Reviewing a minibinder against a cupin, swap by swap

The target is a cupin, a member of a large family of proteins built around a β-barrel. The binder is a 63-residue minibinder whose two helices both lie against the target. Whether a swap helps, hurts or makes no difference to binding was decided by computation, and the structures are computed too; nothing here has been measured, and whether any of these designs really binds is unknown.

Target sequence: MAKCRVFAIDQGLKTVVEDGLYTKHLFGTNVSVSVVKFVAPKGPEIPAKAHHHGEEISLQIIGGCNVIEGPGLGDPEDPVTDMAPNMALVIPGGLSHYGENFMGPEGASMRLNVVTPPRAEFGPEDGAPYYPLKNRDDAA
Starting design: NKRPFTEEEWQELARLFNEFFDKLEEIFFGGDAKNPEEMQEAFDEVVDYYQEQFKKFFEKYEQ

The two are predicted to dock like this:
């Protein structure tokens, strides 16, 4: 029987990396909702990953994030969107992107993301490394 | 703990994160329909497994 499901985005996050990365997911049939929280000291050491999927709506809640569009090869021409709390970003389906997190006064950067399933017509990014370089300055 | 990762350490950390994110994406985006309860169970199993792998990585790095 279909019914509403509710969870608090700031409670009950699962640990992925202690002192670094916490996450929580809620899965629907046609969308997923995730909360991702990066914290110091290990949070800044977490490698970014360029990826693409269905359409995403990303809401910055705590701290900041630079969202970079592109395959993660360090091209200085790749578009960058600076996210601060209470900003939302719509990322079109199939557009490759990744984030660089900035800790806010709370010692964290936290986003809520809503993502749809990938559409069959969107394939992998051509030639891009699956995992991005350690940082943008390492692109050669 | 502030020393840079060695090349081997960096590649191992990146491999673990690539695998982790790939497993998460397969849960929702993998093409075979699962109900939300099955997806939640799979998510919990993936996170628990990779939490342990990251714990072992950082314990070794920090010794």
């Amino acid at each position: 029987m279909a019914k509403c499901r509710v969870f608090a985005i700031d409670q009950g996050l699962k640990t992925v990396v202690e002192d670094g990365l916490y996450t929580k997911h809620l899965f629907g049939t046609n969308v997923s909702v995730s909360v991702v929280k990066f914290v110091a000291p290990k949070g800044p050491e977490i490698p970014a990953k360029a990826h693409h999927h269905g359409e995403e709506i990303s809401l910055q809640i705590i701290g900041g994030c630079n969202v970079i569009e592109g395959p993660g090869l360090g091209d200085p021409e790749d578009p960058v969107t600076d996210m601060a709390p209470n900003m939302a970003l719509v990322i079109p389906g199939g557009l490759s992107h990744y984030g660089e997190n900035f800790m806010g006064p709370e010692g964290a950067s936290m986003r809520l993301n809503v993502v749809t399933p990938p559409r069959a017509e969107f394939g992998p990014e051509d030639g891009a490394p699956y995992y991005p370089l350690k940082n943008r300055d390492d692109a050669a | 703990n502030k020393r840079p990762f060695t090349e081997e350490e960096w590649q191992e950390l990146a491999r673990l994160f690539n695998e982790f994110f790939d497993k998460l994406e397969e849960i929702f985006f993998g093409g075979d329909a699962k109900n939300p309860e099955e997806m939640q169970e799979a998510f919990d199993e993936v996170v628990d497994y990779y939490q342990e792998q990251f714990k072992k990585f950082f314990e070794k790095y920090e010794q």

In the modelled complex, the binder's first helix lays a row of large side chains on the target. W10, L13 and F17 sit around the target's P47, with F17 also reaching V17, L21 and I46. F20 covers V16, while F28 and F29 continue along F27, V31, S32, H53 and V115. The second helix runs beside the target strands that carry K14 to V17 and H25 to F27: M39 and F43 pack on F27, F54 on V16 and V17, and F58 on V17 and K42. Charges sit around this greasy core, with binder E7, D48 and E62 paired to target K134, K14 and K42. Each step below tries one or more swaps on the best design so far, called the parent sequence.

Given Q to M at position 40 and F to Y at position 54, both in the second helix, the model expects binding that is diminished. The parent sequence stays. Q40 only grazes the target's H25, L26 and F27, whereas F54 packs on V16 and V17. With both swaps in place, the binder no longer docks in a position the model trusts. Tyrosine's added hydroxyl may sit poorly against two valines, but the methionine came along, so the blame cannot be assigned.

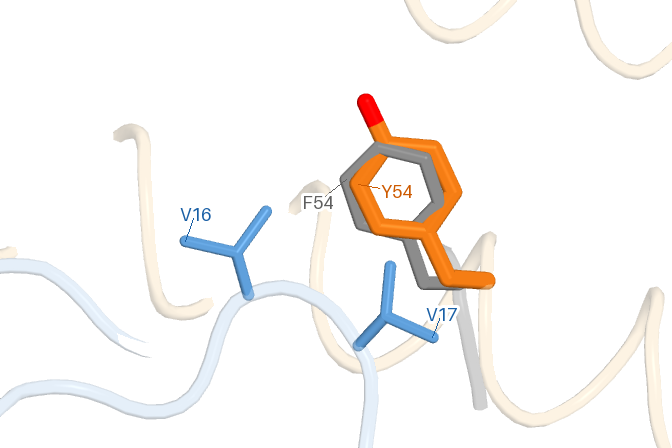
F to Y at position 54, with the old side chain in gray, the new one in orange and the target's V16 and V17 in blue. Each close-up shows one of several predicted models, with close polar atoms joined by dashes; only those that persist from model to model count as bonds in the text.

The predicted effect of F to S at position 28 and F to D at position 58 on binding, judged against the parent sequence, is a reduction. Neither swap is kept. F28, near the end of the first helix, packs on the target's F27, V31 and S32; F58, late in the second, packs on V17 and K42. Both replacements are small or charged where an aromatic ring was, and the model loses its grip on how the two proteins fit. Giving up two greasy contacts at once is a likely reason, though the pair does not show which matters more.

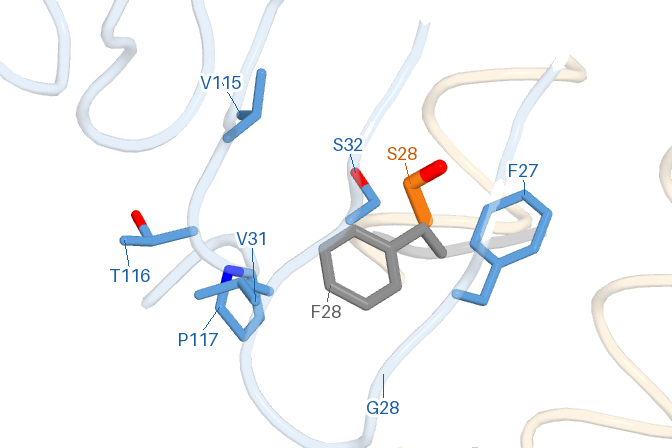
F to S at position 28, near the target's F27, G28, V31, S32, V115, T116 and P117.

As for Q to S at position 51, the binder ends up, by prediction, binding about as well as before. The parent sequence therefore keeps its glutamine. Q51 packs on the target's T15 from the second helix; S51 instead hydrogen-bonds to the backbone of T15. One modest polar contact replaces another, which probably explains the even result.

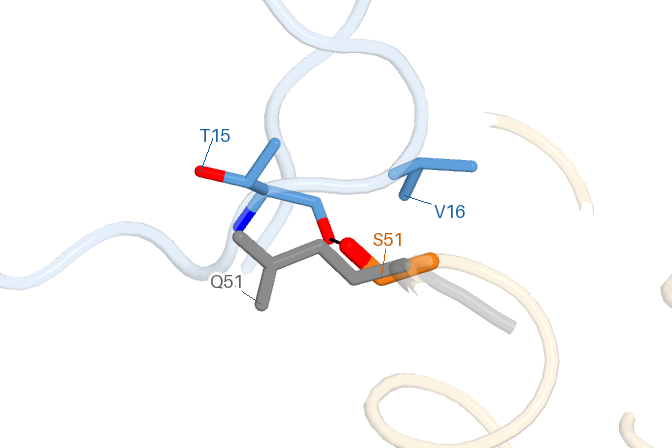
Q to S at position 51, near the target's T15 and V16.

F to D at position 58 in the binder, this time alone: likely a poorer binder than the parent sequence, which stands. Here the loss belongs to one swap. F58 lies over the target's V17 and K42, and with aspartate there the model finds no dependable pose. A negative charge might have been expected to suit K42, so the aromatic surface over V17 probably matters more.

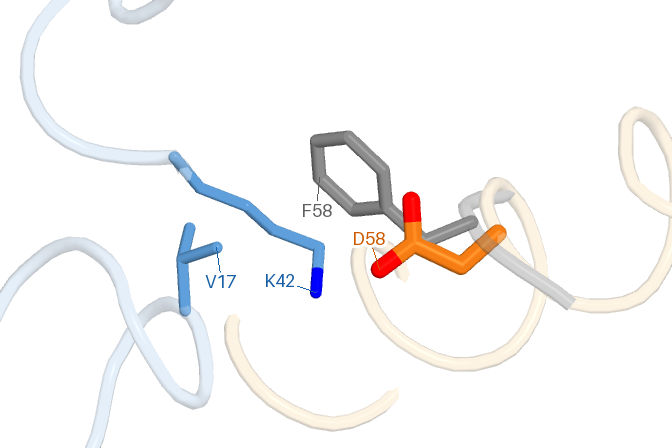
F to D at position 58, laid onto the earlier design's pose, near the target's V17 and K42.

Given F to W at position 20, F to T at position 28 and Q to N at position 40, the model expects binding that is much diminished. All three are dropped. F20 packs on the target's V16, F28 on F27, V31 and S32, and Q40 just brushes H25, L26 and F27. The variant has no reliable docked arrangement. Threonine is too small to replace the ring of F28, and tryptophan may be too bulky at position 20, but the three effects cannot be separated.

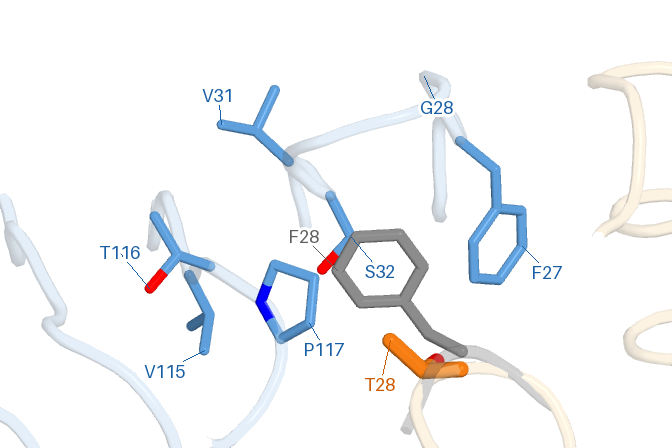
F to T at position 28, laid onto the earlier design's pose, near the target's F27, G28, V31, S32, V115, T116 and P117.

The predicted effect of E to N at position 25 and F to D at position 54 on binding, judged against the parent sequence, is a large reduction. The parent sequence is unchanged. E25, on the first helix, has only a light touch on the target's H51, while F54 packs on V16 and V17. Placement of the binder becomes uncertain. A charged aspartate facing two valines is the more obvious problem, although the asparagine may contribute.

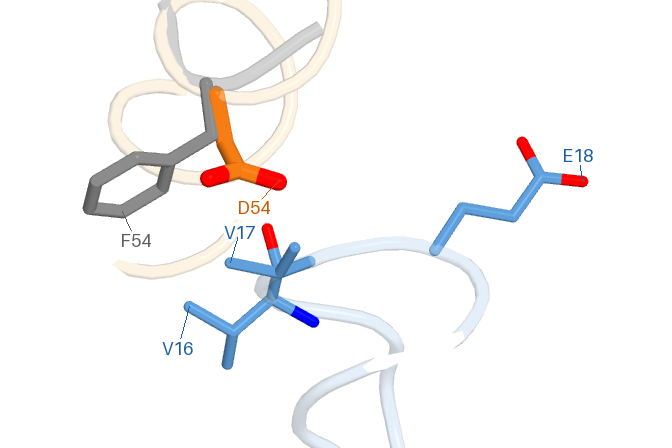
F to D at position 54, laid onto the earlier design's pose, near the target's V16, V17 and E18.

As for F to L at position 29, F to T at position 43 and Q to W at position 51, the binder ends up, by prediction, binding far worse. None is carried forward. F29 packs on the target's H53, V115 and P118, F43 on K14, T23, H25 and F27, and Q51 on T15. Two aromatic rings disappear while a large one arrives at a spot held by a medium-sized polar residue, and the modelled interface is lost. That mismatch of size is a fair inference for the set, not for any one member.

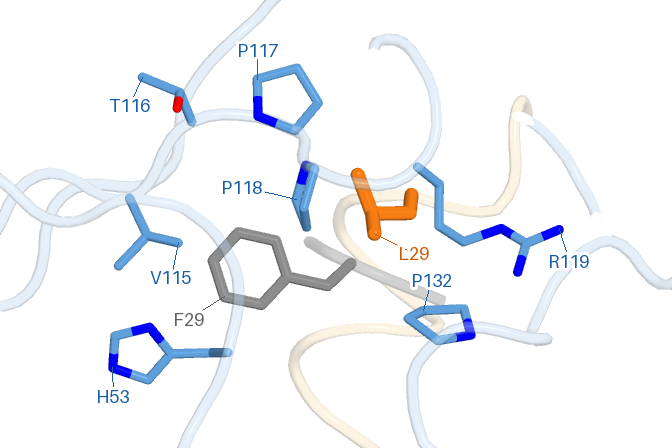
F to L at position 29, near the target's H53, V115, T116, P117, P118, R119 and P132.

N to G at position 18, F to A at position 20 and M to L at position 39 in the binder: likely a poorer binder than the parent sequence, which remains in place. N18 skims the target's K49 and Y130, F20 packs on V16, and M39 packs on F27 from the second helix. The variant gives no trustworthy pose. Alanine leaves little to cover V16, and glycine tends to loosen a helix, so either could contribute.

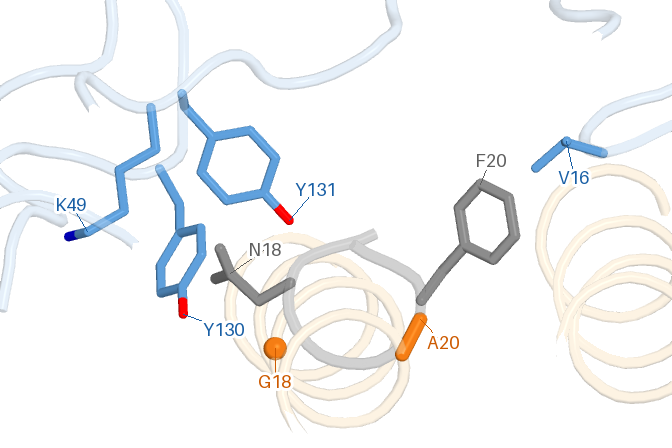
N to G at position 18 and F to A at position 20, near the target's V16, K49, Y130 and Y131.

Given F to T at position 17 and F to Y at position 43, the model expects binding that is diminished. The swaps are set aside. F17 sits mid-helix over the target's V17, L21, I46 and P47; F43 faces K14, T23, H25 and F27. The predicted docking falls apart. Threonine gives up much of the greasy surface at position 17, whereas tyrosine keeps a ring at 43, so the first swap looks the likelier cause without being proven.

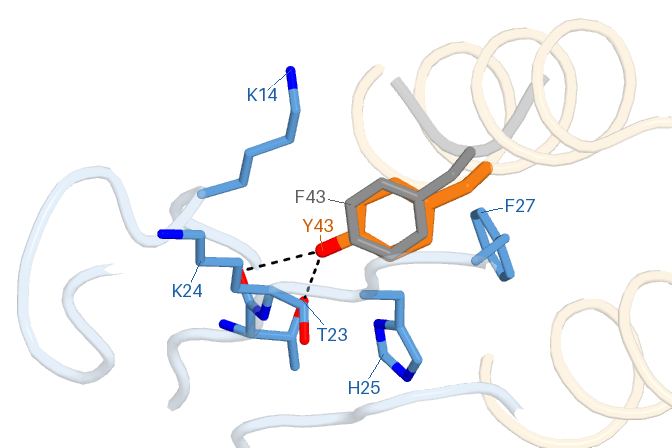
F to Y at position 43, near the target's K14, T23, K24, H25 and F27.

The predicted effect of F to P at position 17, D to V at position 22 and Y to M at position 50 on binding, judged against the parent sequence, is a reduction. The parent sequence holds. F17 has the broad contact just described, while D22 and Y50 make only slight contact with the target's K49 and V16. No firm pose emerges. Proline disrupts helices as well as removing the ring, which makes it the prime suspect in a mixed set.

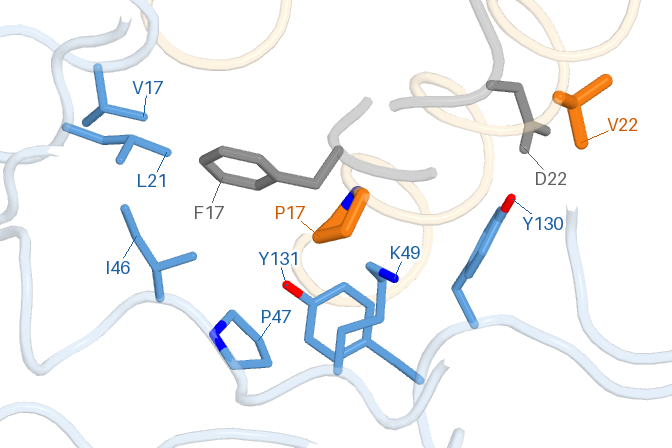
F to P at position 17 and D to V at position 22, near the target's V17, L21, I46, P47, K49, Y130 and Y131.

As for M to Q at position 39 and F to Y at position 58, the binder ends up, by prediction, binding better. Both swaps are carried forward into a new parent sequence. Q39 still packs on the target's F27, and Y58 still packs on V17 and K42. Elsewhere E25 gains a contact with P124 and F28 loses one with S32. Tyrosine keeps the ring that aspartate lacked, but the contacts barely change and do not fully explain the gain.

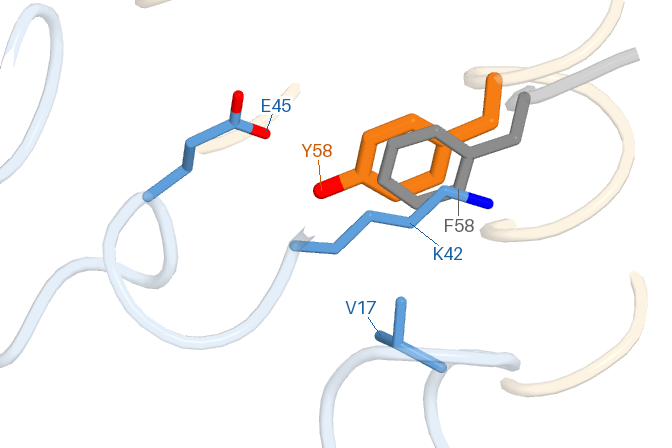
F to Y at position 58, near the target's V17, K42 and E45.

A to H at position 14, F to Y at position 21 and Q to S at position 51 in the binder: likely a better binder than the parent sequence. All three join it. H14 now packs on the target's P47 and Y130, which A14 only brushed. Y21 hydrogen-bonds to the backbone of P47 and packs on Y130, and S51 bonds to the backbone of T15. Since the serine alone looked neutral earlier, the gain more likely comes from the two ring-bearing residues, which can both stack and take part in polar contacts.

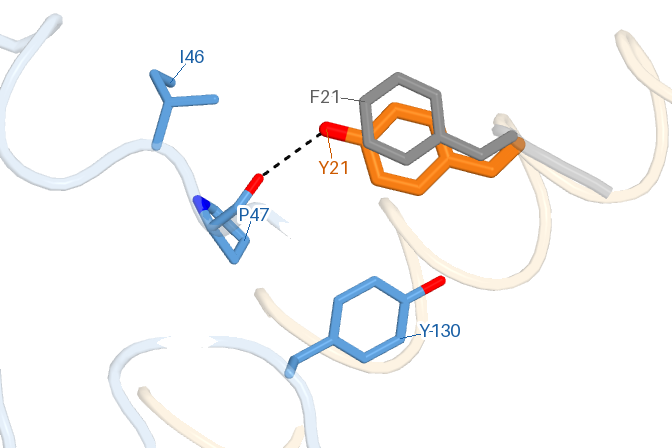
F to Y at position 21, near the target's I46, P47 and Y130.

Given L to R at position 13, the model expects binding that is much diminished. The leucine stays. L13, on the first helix, only lightly touches the target's E45 in this parent sequence, yet arginine leaves the pose unresolved. Opposite charges might have attracted, so the contacts do not explain the size of the drop; a long charged side chain may simply not fit in a greasy stretch.

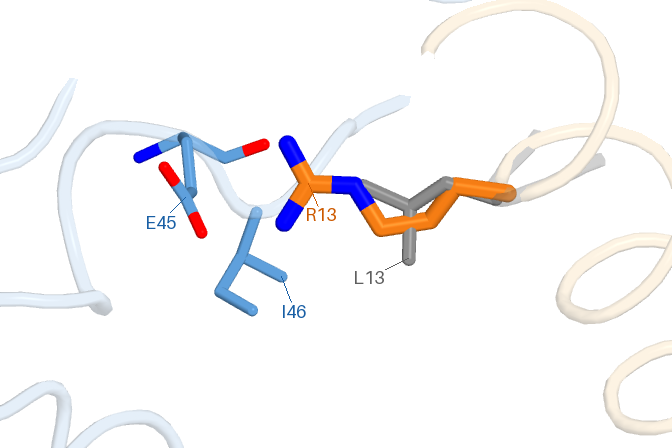
L to R at position 13, laid onto the earlier design's pose, near the target's E45 and I46.

The predicted effect of Q to N at position 40 and Y to Q at position 58 on binding, judged against the parent sequence, is a large reduction. Neither is adopted. N40 holds on well, packing on the target's L26 and F27 and hydrogen-bonding to the backbone of F27. Y58, which packed on V17 and K42 and hydrogen-bonded to E45, becomes a glutamine with only faint contact. N18 gains a hydrogen bond to K49, but losing the ring at 58 seems the likelier source of the harm.

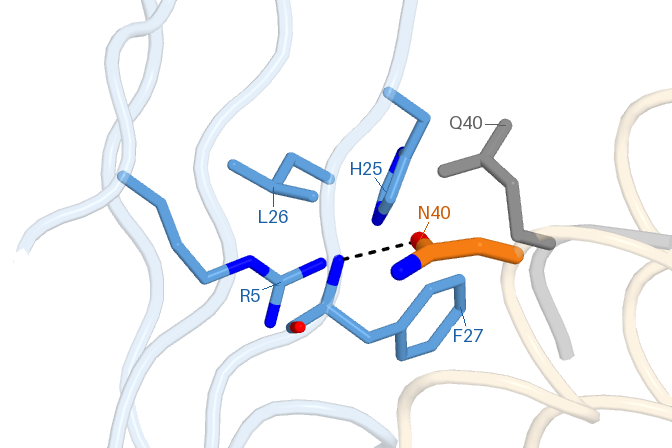
Q to N at position 40, near the target's R5, H25, L26 and F27.

As for F to N at position 5 and Q to T at position 40, the binder ends up, by prediction, binding about as well as before. The parent sequence is retained. F5, in the loop before the first helix, loses its packing on the target's E45, and T40 touches F27 only weakly. In exchange, binder R3 forms a salt bridge with E45, W10 packs on E45 and F29 on G123. These new contacts may offset the old ones.

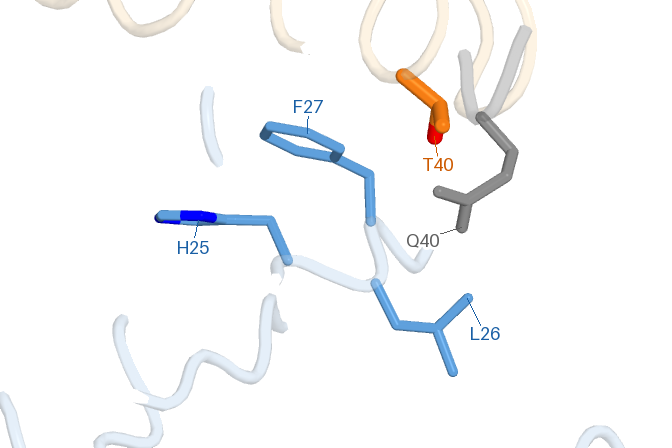
Q to T at position 40, near the target's H25, L26 and F27.

D to E at position 48 in the binder: likely on par with the parent sequence, which keeps its aspartate. D48 forms a salt bridge with the target's K14 from the second helix; E48 does not hold it, but neighboring D44 takes it over. A negative charge is still there to meet the lysine, which plausibly accounts for the tie.

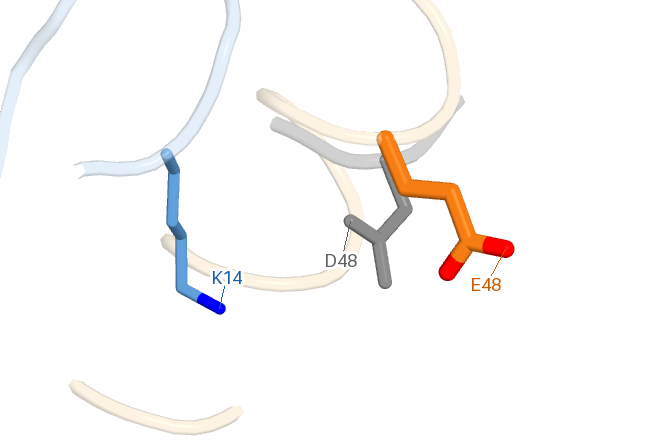
D to E at position 48, near the target's K14.

Given L to T at position 24, the model expects binding that is improved. The threonine is carried forward. Position 24 is on the first helix but has no steady contact with the target before or after. Changes appear elsewhere: W10 packs on K134, E25 hydrogen-bonds to H51 and F28 packs on S32, while F29 loses P118. Threonine is less greasy than leucine, which may suit a site off the interface, but the contacts cannot show how it helps.

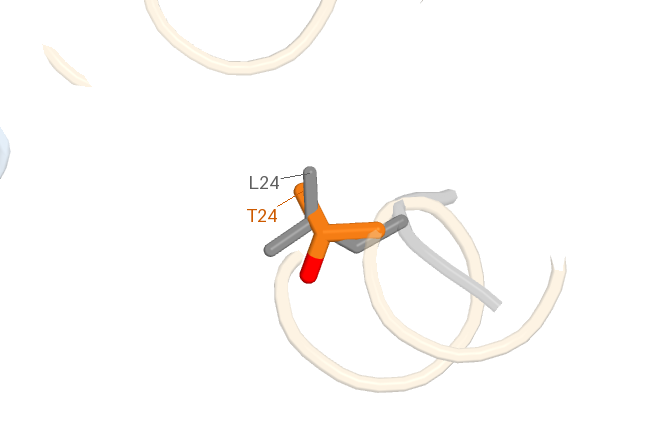
L to T at position 24, where no target residue is close enough to be drawn.

The predicted effect of F to L at position 5 and E to D at position 62 on binding, judged against the parent sequence, is a large reduction. Both are rejected. L5 no longer packs on the target's E45, and the shorter D62 loses the salt bridge E62 made with K42. W10 also loses K134, and N18 loses its hydrogen bonds to Y130. Losing aromatic, charged and polar contacts together fits the fall, but the pair cannot be split.

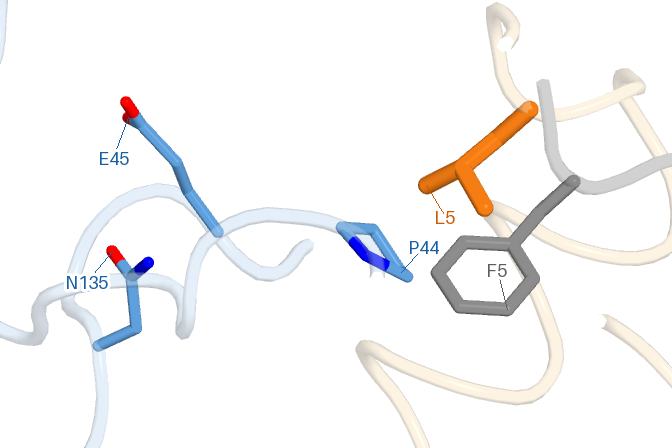
F to L at position 5, near the target's P44, E45 and N135.

The best design is therefore the parent sequence with H14, Y21, T24, Q39, S51 and Y58, predicted to be a far better binder than the starting design.

Best design: NKRPFTEEEWQELHRLFNEFYDKTEEIFFGGDAKNPEEQQEAFDEVVDYYSEQFKKFYEKYEQ

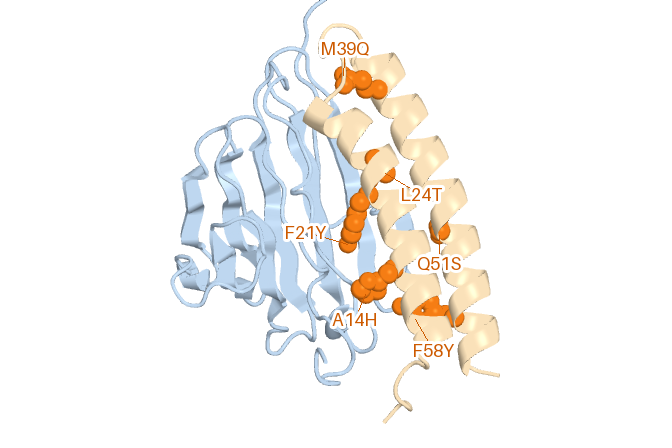
The whole final complex, with the target in pale blue, the binder in pale orange and the side chains that differ from the start as orange spheres.

What the predictions favor against this target is a broad greasy core with polar contacts around it. On the first helix, F17 sits over the target's V17, I46 and P47, and both replacements tried there came in losing sets, so a large greasy side chain is the safer choice. The same caution covers F20 over V16, and F28 and F29 along F27, S32, H53 and V115. L13 is clearer: arginine alone was costly. Around P47 and Y130, H14 and Y21 combine rings with polar groups and arrived together in an improvement.

On the second helix, position 58 gives the firmest lesson. It wants an aromatic ring over V17 and K42; aspartate alone was harmful, and glutamine came with a large loss. F54 over V16 and V17 also looks best left as phenylalanine, though both tests there had company. F43 probably deserves its ring as well. Positions 39, 40 and 51 seem more forgiving: polar residues at 39 and 51 are in the best design, and threonine at 40 cost nothing in its pair.

Negative charge is expected to help opposite K14, K42 and K134. At K14, D44 and D48 can cover for each other; at K42, E62 is worth keeping. F5 is uncertain, since asparagine was tolerated in one pair and leucine was part of a costly one. Above all, the predictions advise against putting charge or a small side chain where a ring covers the target's valines, and against proline within the helices.